Side-chain replacements in a minibinder for a MarR-type protein

The target is an HTH (helix-turn-helix) MarR-type domain-containing protein. Its site is mostly helical and mixes leucines and methionines with several arginines.

Target sequence: MSTSAEQSPSYWYVDDDARSTSVMEAMRSYRAAEVAMRRRTQQSMDMGENELLVLRFLARARLRQEDVTPVTVSRYLGITSASTTALLDRLEKSGHITRTPNPGDRRSVLIRSSEKSDDEVRHTLSAMHERMMAVVREMDEDQRDTVIRFLDAMRVAVDHIDA

Starting binder, 84 residues: GVKELENAYEDLWIFWYFFGGDEEDQREYLEDAELEVKRFIKKNGLENNPLAQKLLKAIQEALKDLSLVGNVFALFEELIEQLQ

All structures and binding changes here are computed predictions, with nothing measured in the lab. Each variant is made from and compared with the running best, initially the starting binder. Replacements are always in the binder.

1. Q: Glutamate 28 to leucine with glutamate 31 to lysine: good idea or bad for binding? A: Neither, really. Predicted binding holds steady, and the running best stands. On helix 2, Leu28 trades a salt bridge with target Arg60 for packing against it. Position 31, which only grazes target Arg64, loses even that contact. Neither glutamate appears essential.

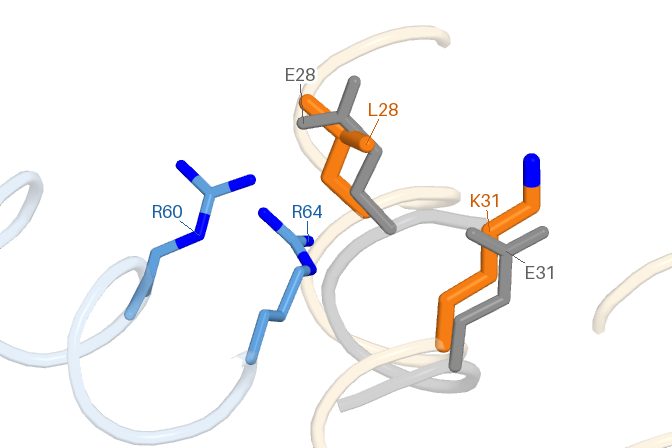
Glutamate 28 to leucine and glutamate 31 to lysine, with old side chains gray, new ones orange, and target Arg60 and Arg64 blue. These views use one predicted model apiece and draw its polar contacts as dashes; the text follows the consensus of the predictions, so the two can differ.

2. Q: With tryptophan 13 to tyrosine, is the complex more or less stable? A: Less stable in the prediction, so tryptophan stays. From helix 1, Trp13 lies against target Met128, His129, Met132 and Met133, whereas tyrosine reaches only His129. The smaller, more polar ring probably covers this greasy patch less well.

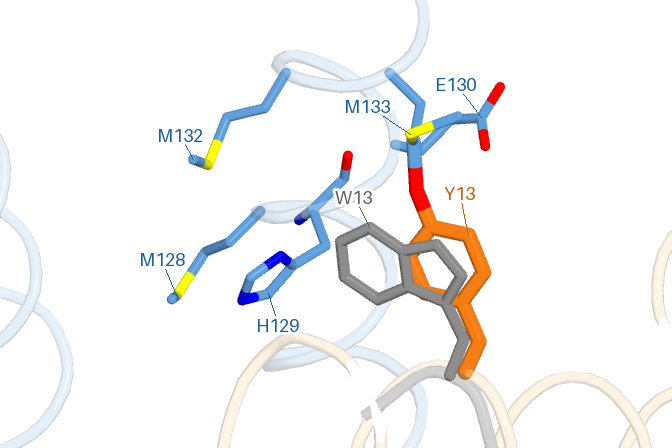
Tryptophan 13 to tyrosine, beside target Met128, His129, Met132 and Met133.

3. Q: Does phenylalanine 18 to tryptophan hurt binding? A: No, it is predicted to help, and this variant becomes the running best. Trp18, on helix 1, retains the backbone hydrogen bond to target Arg38 and contact with Arg38, Leu125 and Met128, while adding Met37 and Thr41. The larger ring seems to fill this pocket better, although binder Trp13 loses target Met133.

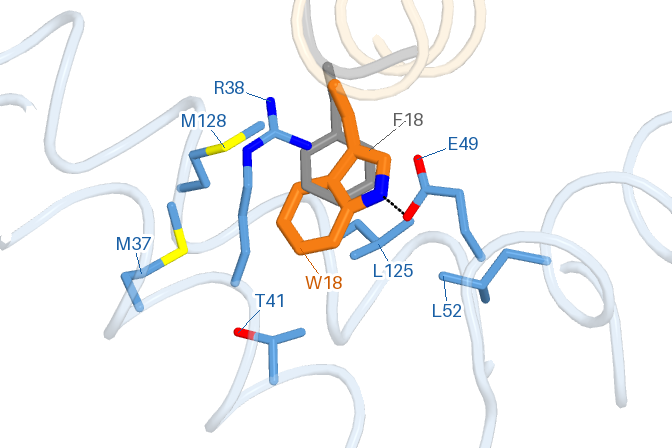
Phenylalanine 18 to tryptophan, among target Met37, Arg38, Thr41, Leu125 and Met128.

4. Q: Do glutamate 10 to alanine and glutamate 36 to alanine leave binding intact? A: Yes, and modelled binding improves, so both carry forward. Ala10, on helix 1, still meets target Arg122. It gives up a hydrogen bond and packing with His129, but no longer holds a negative charge near target Glu130. On helix 2, Ala36 loosens contact with target Leu63. Elsewhere, binder Lys3 gains a salt bridge to target Asp119. Relief of repulsion is plausible, but neither replacement is tested alone.

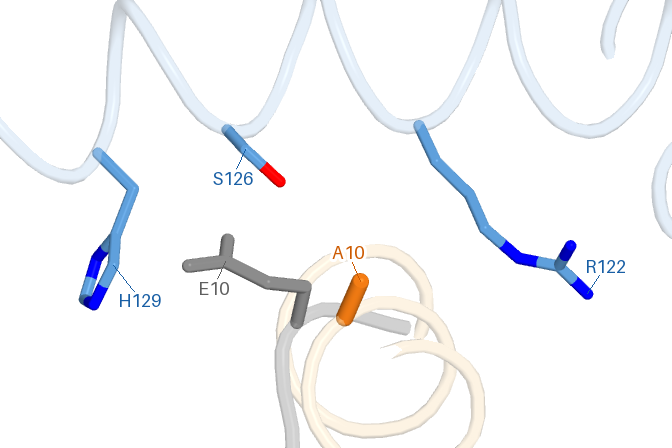
Glutamate 10 to alanine, near target Arg122, Ser126 and His129.

5. Q: Is arginine 39 to isoleucine worth making? A: Not for binding: no real change is expected, and arginine stays. Arg39, on helix 2, hydrogen-bonds to the backbone of target Leu63, which isoleucine merely brushes. Binder Asp32 also loses touch with that leucine. These contacts apparently contribute little.

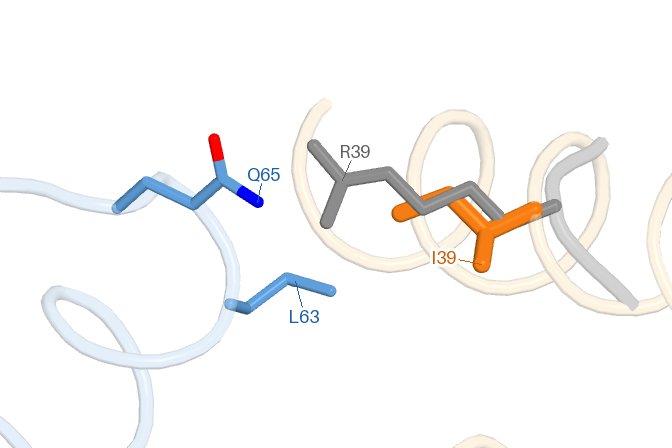
Arginine 39 to isoleucine, beside target Leu63 and Gln65.

6. Q: Aspartate 11 to tyrosine with arginine 39 to histidine: good idea or bad? A: Bad idea; predicted binding drops, and neither is kept. On helix 1, Asp11 forms salt bridges with target Arg56 and Arg122, while tyrosine instead rests against Leu55, Arg56 and Val121. His39 touches target Leu63 without the hydrogen bond. The binder shifts, taking its Lys3 away from target Asp119 and near the like-charged Arg122. Since position 39 tolerates isoleucine, losing the aspartate is the likelier cause.

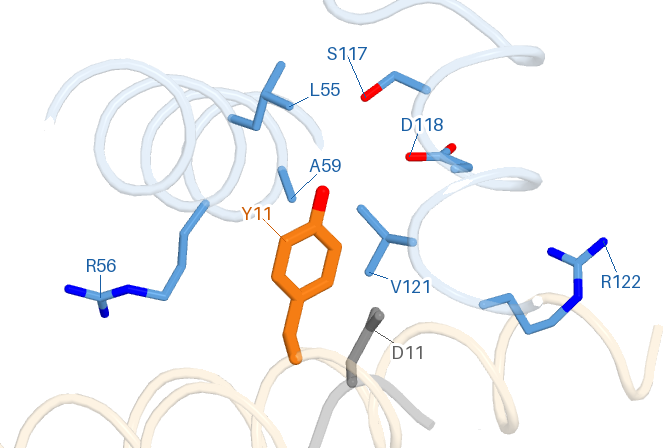
Aspartate 11 to tyrosine, among target Leu55, Arg56, Val121 and Arg122.

7. Q: Does leucine 35 to isoleucine make the complex more or less stable? A: It is computed to be about equally stable, so leucine remains. Either isomer reaches from helix 2 to target Leu63 and Arg64, suggesting that branching matters little here. Binder Glu31 gains a salt bridge to target Arg64, while binder Tyr9 loses its hydrogen bond to target His129.

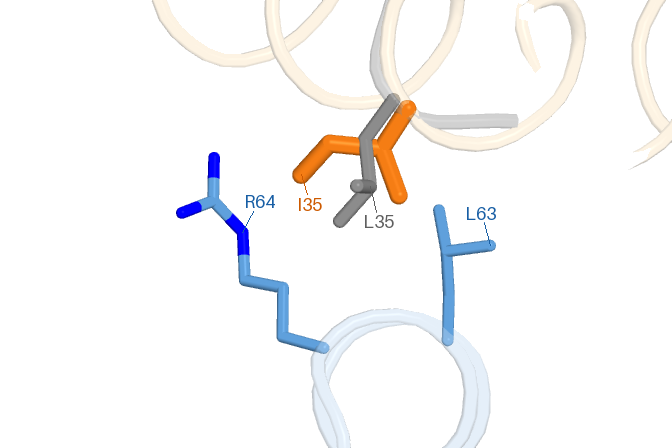
Leucine 35 to isoleucine, beside target Leu63 and Arg64.

8. Q: Does tryptophan 18 to phenylalanine hurt binding? A: Yes, it hurts predicted binding, and tryptophan stays. Phenylalanine picks up target Leu52 but surrenders Met37 and Thr41, and binder Glu28 newly leans on target Arg60. This reversal of variant 3 supports the inference that the pocket prefers the larger ring.

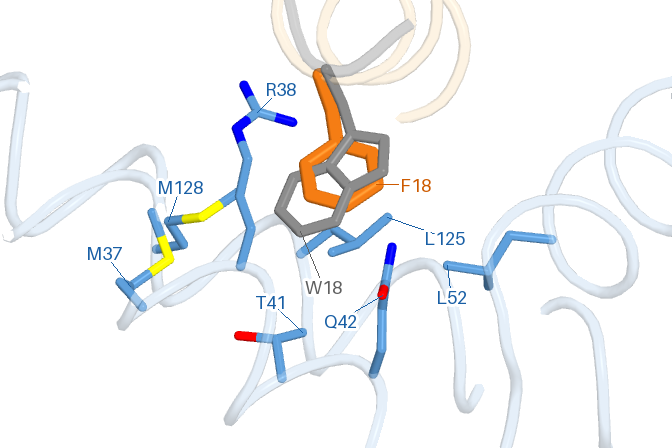
Tryptophan 18 to phenylalanine, among target Met37, Arg38, Thr41 and Leu52.

9. Q: Does phenylalanine 15 to aspartate leave binding intact? A: Yes, and predicted binding improves, giving a new running best. Phe15, on helix 1, lies against target Arg56 and Arg60, whereas aspartate forms a salt bridge with Arg56. Binder Asp11 and Ile14 also settle against target Arg56, and binder Tyr29 against Arg60. A small acid probably complements this positive patch better than a bulky ring.

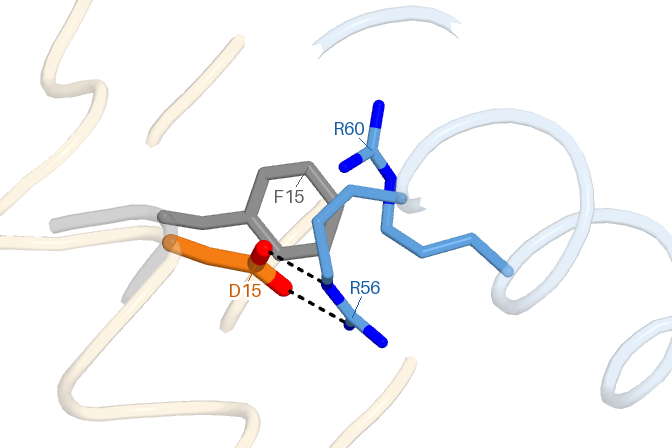
Phenylalanine 15 to aspartate, beside target Arg56 and Arg60.

10. Q: Are phenylalanine 19 to asparagine and tyrosine 29 to asparagine worth making? A: Probably not; binding is predicted to fall sharply, and both are dropped. Phe19, on helix 1, nestles against target Leu52, Leu53 and Arg56, but asparagine retains only Leu53. On helix 2, position 29 nearly loses target Arg60. New contacts from binder Tyr17 to target Tyr30, Glu34 and Met132 do not compensate. Lost aromatic packing is a likely cause, at either position or both.

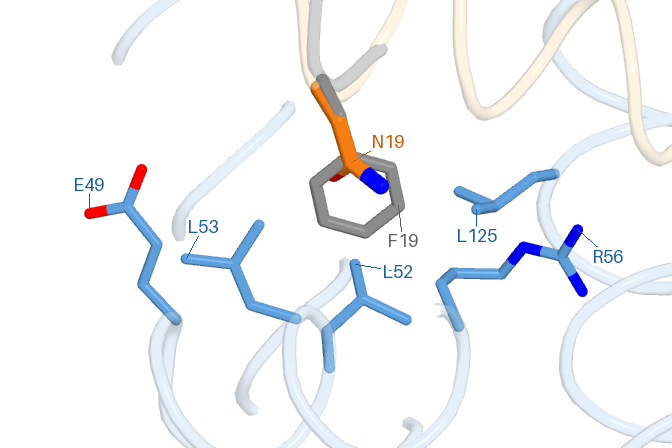
Phenylalanine 19 to asparagine, near target Leu52, Leu53 and Arg56.

11. Q: Phenylalanine 19 to lysine with alanine 36 to leucine: good idea or bad? A: Bad idea; modelled binding drops steeply, and the running best stands. Lys19 keeps target Leu53 and hydrogen-bonds to Tyr76, but loses Leu52 and Arg56 and brings positive charge near Arg60. Leu36 touches target Leu63, as alanine does in the running best. Variants 10 and 11 both remove Phe19, which points to that ring without isolating it.

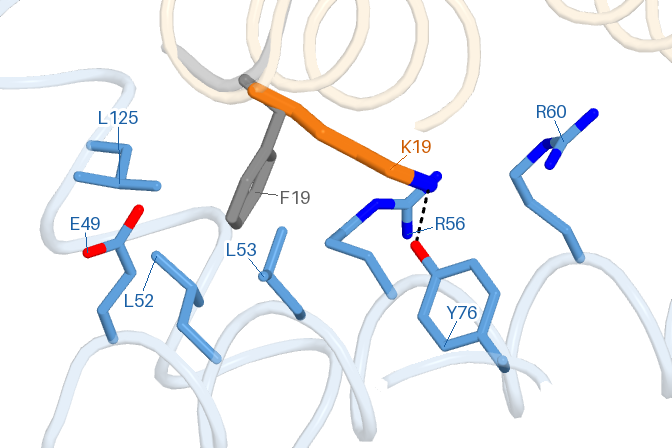
Phenylalanine 19 to lysine, among target Leu52, Leu53, Arg56, Arg60 and Tyr76.

12. Q: With arginine 39 to tyrosine, is the complex more or less stable? A: About equally stable in the prediction, so the replacement is not kept. Tyrosine forfeits the hydrogen bond to the backbone of target Leu63 and finds no lasting partner, again suggesting that the bond is dispensable.

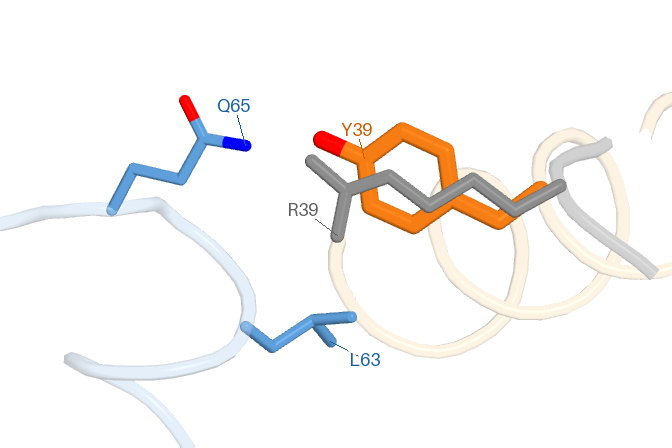
Arginine 39 to tyrosine, with target Leu63 and Gln65.

13. Q: Does asparagine 71 to aspartate hurt binding? A: No, computed binding is essentially unchanged, and asparagine stays. Neither side chain at this helix 4 position makes sustained contact with the target, so the added charge presumably has nothing to pair with.

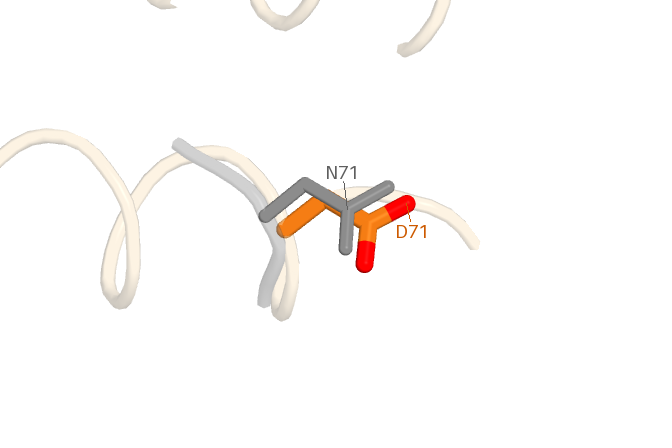
Asparagine 71 to aspartate, with no target residue close enough to draw.

14. Q: Do tryptophan 18 to alanine and aspartate 32 to isoleucine leave binding intact? A: No, they impair predicted binding and are set aside. Ala18 keeps the backbone hydrogen bond to target Arg38 but loses the packing against Met37, Arg38, Thr41 and Leu125. On helix 2, Ile32 exchanges salt bridges with target Arg60 and Arg64 for nonpolar contact. An emptied pocket fits variant 8, though the lost charge may also matter.

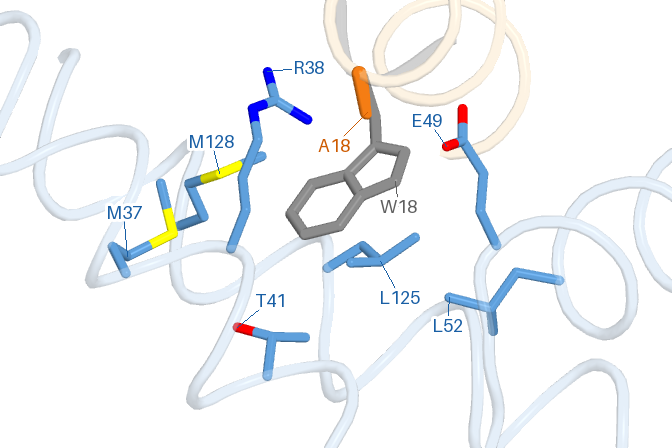
Tryptophan 18 to alanine, among target Met37, Arg38, Thr41 and Leu125.

15. Q: Is tyrosine 17 to glutamine worth making? A: Not for binding, where little change is expected; tyrosine stays. Either residue only skims target Arg38 from helix 1. Binder Tyr29 also loses contact with target Arg60 at no evident cost, hinting that Phe19 is the greater loss in variant 10.

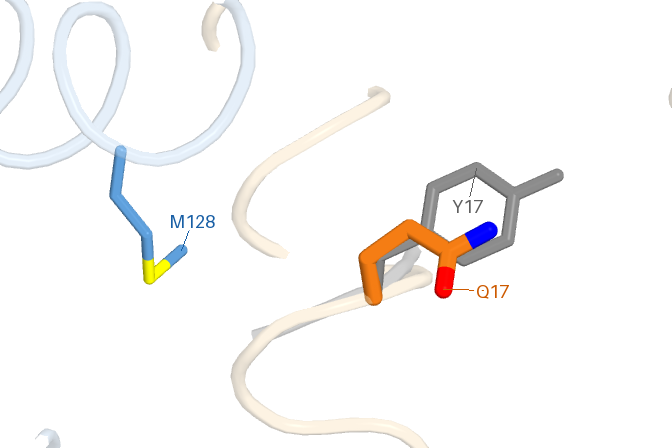
Tyrosine 17 to glutamine, with target Met128.

16. Q: Alanine 10 to lysine: good idea or bad? A: Neither; predicted binding holds steady, and alanine remains. Lysine keeps contact with target Arg122 and extends to Ser126. A long side chain evidently fits, so any penalty from the original glutamate more likely reflects charge than size.

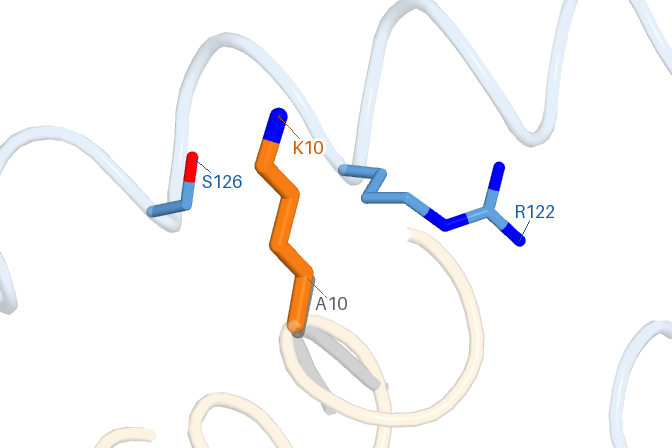
Alanine 10 to lysine, beside target Arg122 and Ser126.

17. Q: Does leucine 63 to glutamate in the binder make the complex more or less stable? A: It is modelled as about equally stable, and the running best is unchanged. This helix 3 position has no persistent target contact before or after, which probably explains the indifference.

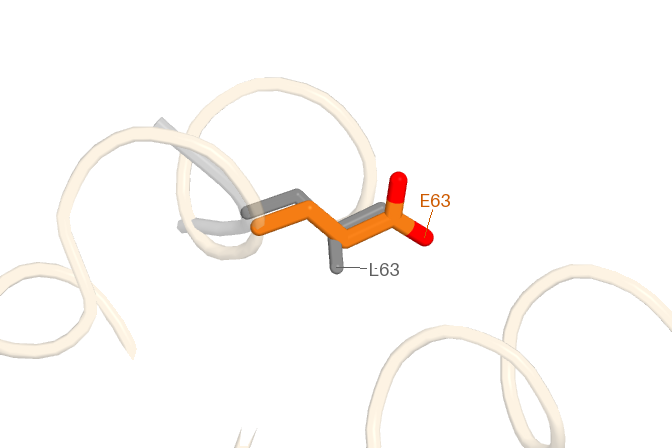
Binder leucine 63 to glutamate, with no target residue close enough to draw.

The overall best is variant 9, which combines glutamate 10 to alanine, phenylalanine 15 to aspartate, phenylalanine 18 to tryptophan and glutamate 36 to alanine. Its predicted binding is far better than the starting binder's, and its interface is modelled with confidence.

Final binder: GVKELENAYADLWIDWYWFGGDEEDQREYLEDAELAVKRFIKKNGLENNPLAQKLLKAIQEALKDLSLVGNVFALFEELIEQLQ

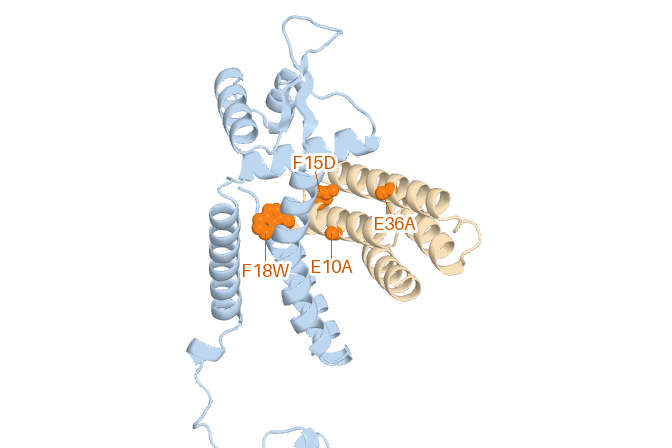
The final complex, with the target pale blue, the binder pale orange, and side chains that differ from the start as orange spheres.

Against this target, the predictions favor a binder whose helix 1 offers large aromatic rings to the nonpolar patches: Trp13 beside target His129, Trp18 among target Met37, Arg38, Thr41 and Leu125, and probably Phe19 against target Leu52 and Leu53. They also favor aspartates facing the target's arginines. The clearest case is binder Asp15 with target Arg56, while paired replacements suggest keeping Asp11 for Arg56 and Arg122, and perhaps Asp32 for Arg60 and Arg64. Binder position 10 accepts alanine or lysine, position 35 accepts leucine or isoleucine, and positions 17, 28, 31, 39, 63 and 71 tolerate change. The predictions argue against smaller side chains at 13 and 18 and, less directly, against polar or positive residues at 19, a bulky neutral residue at 11, and an acid at 10 near target Glu130.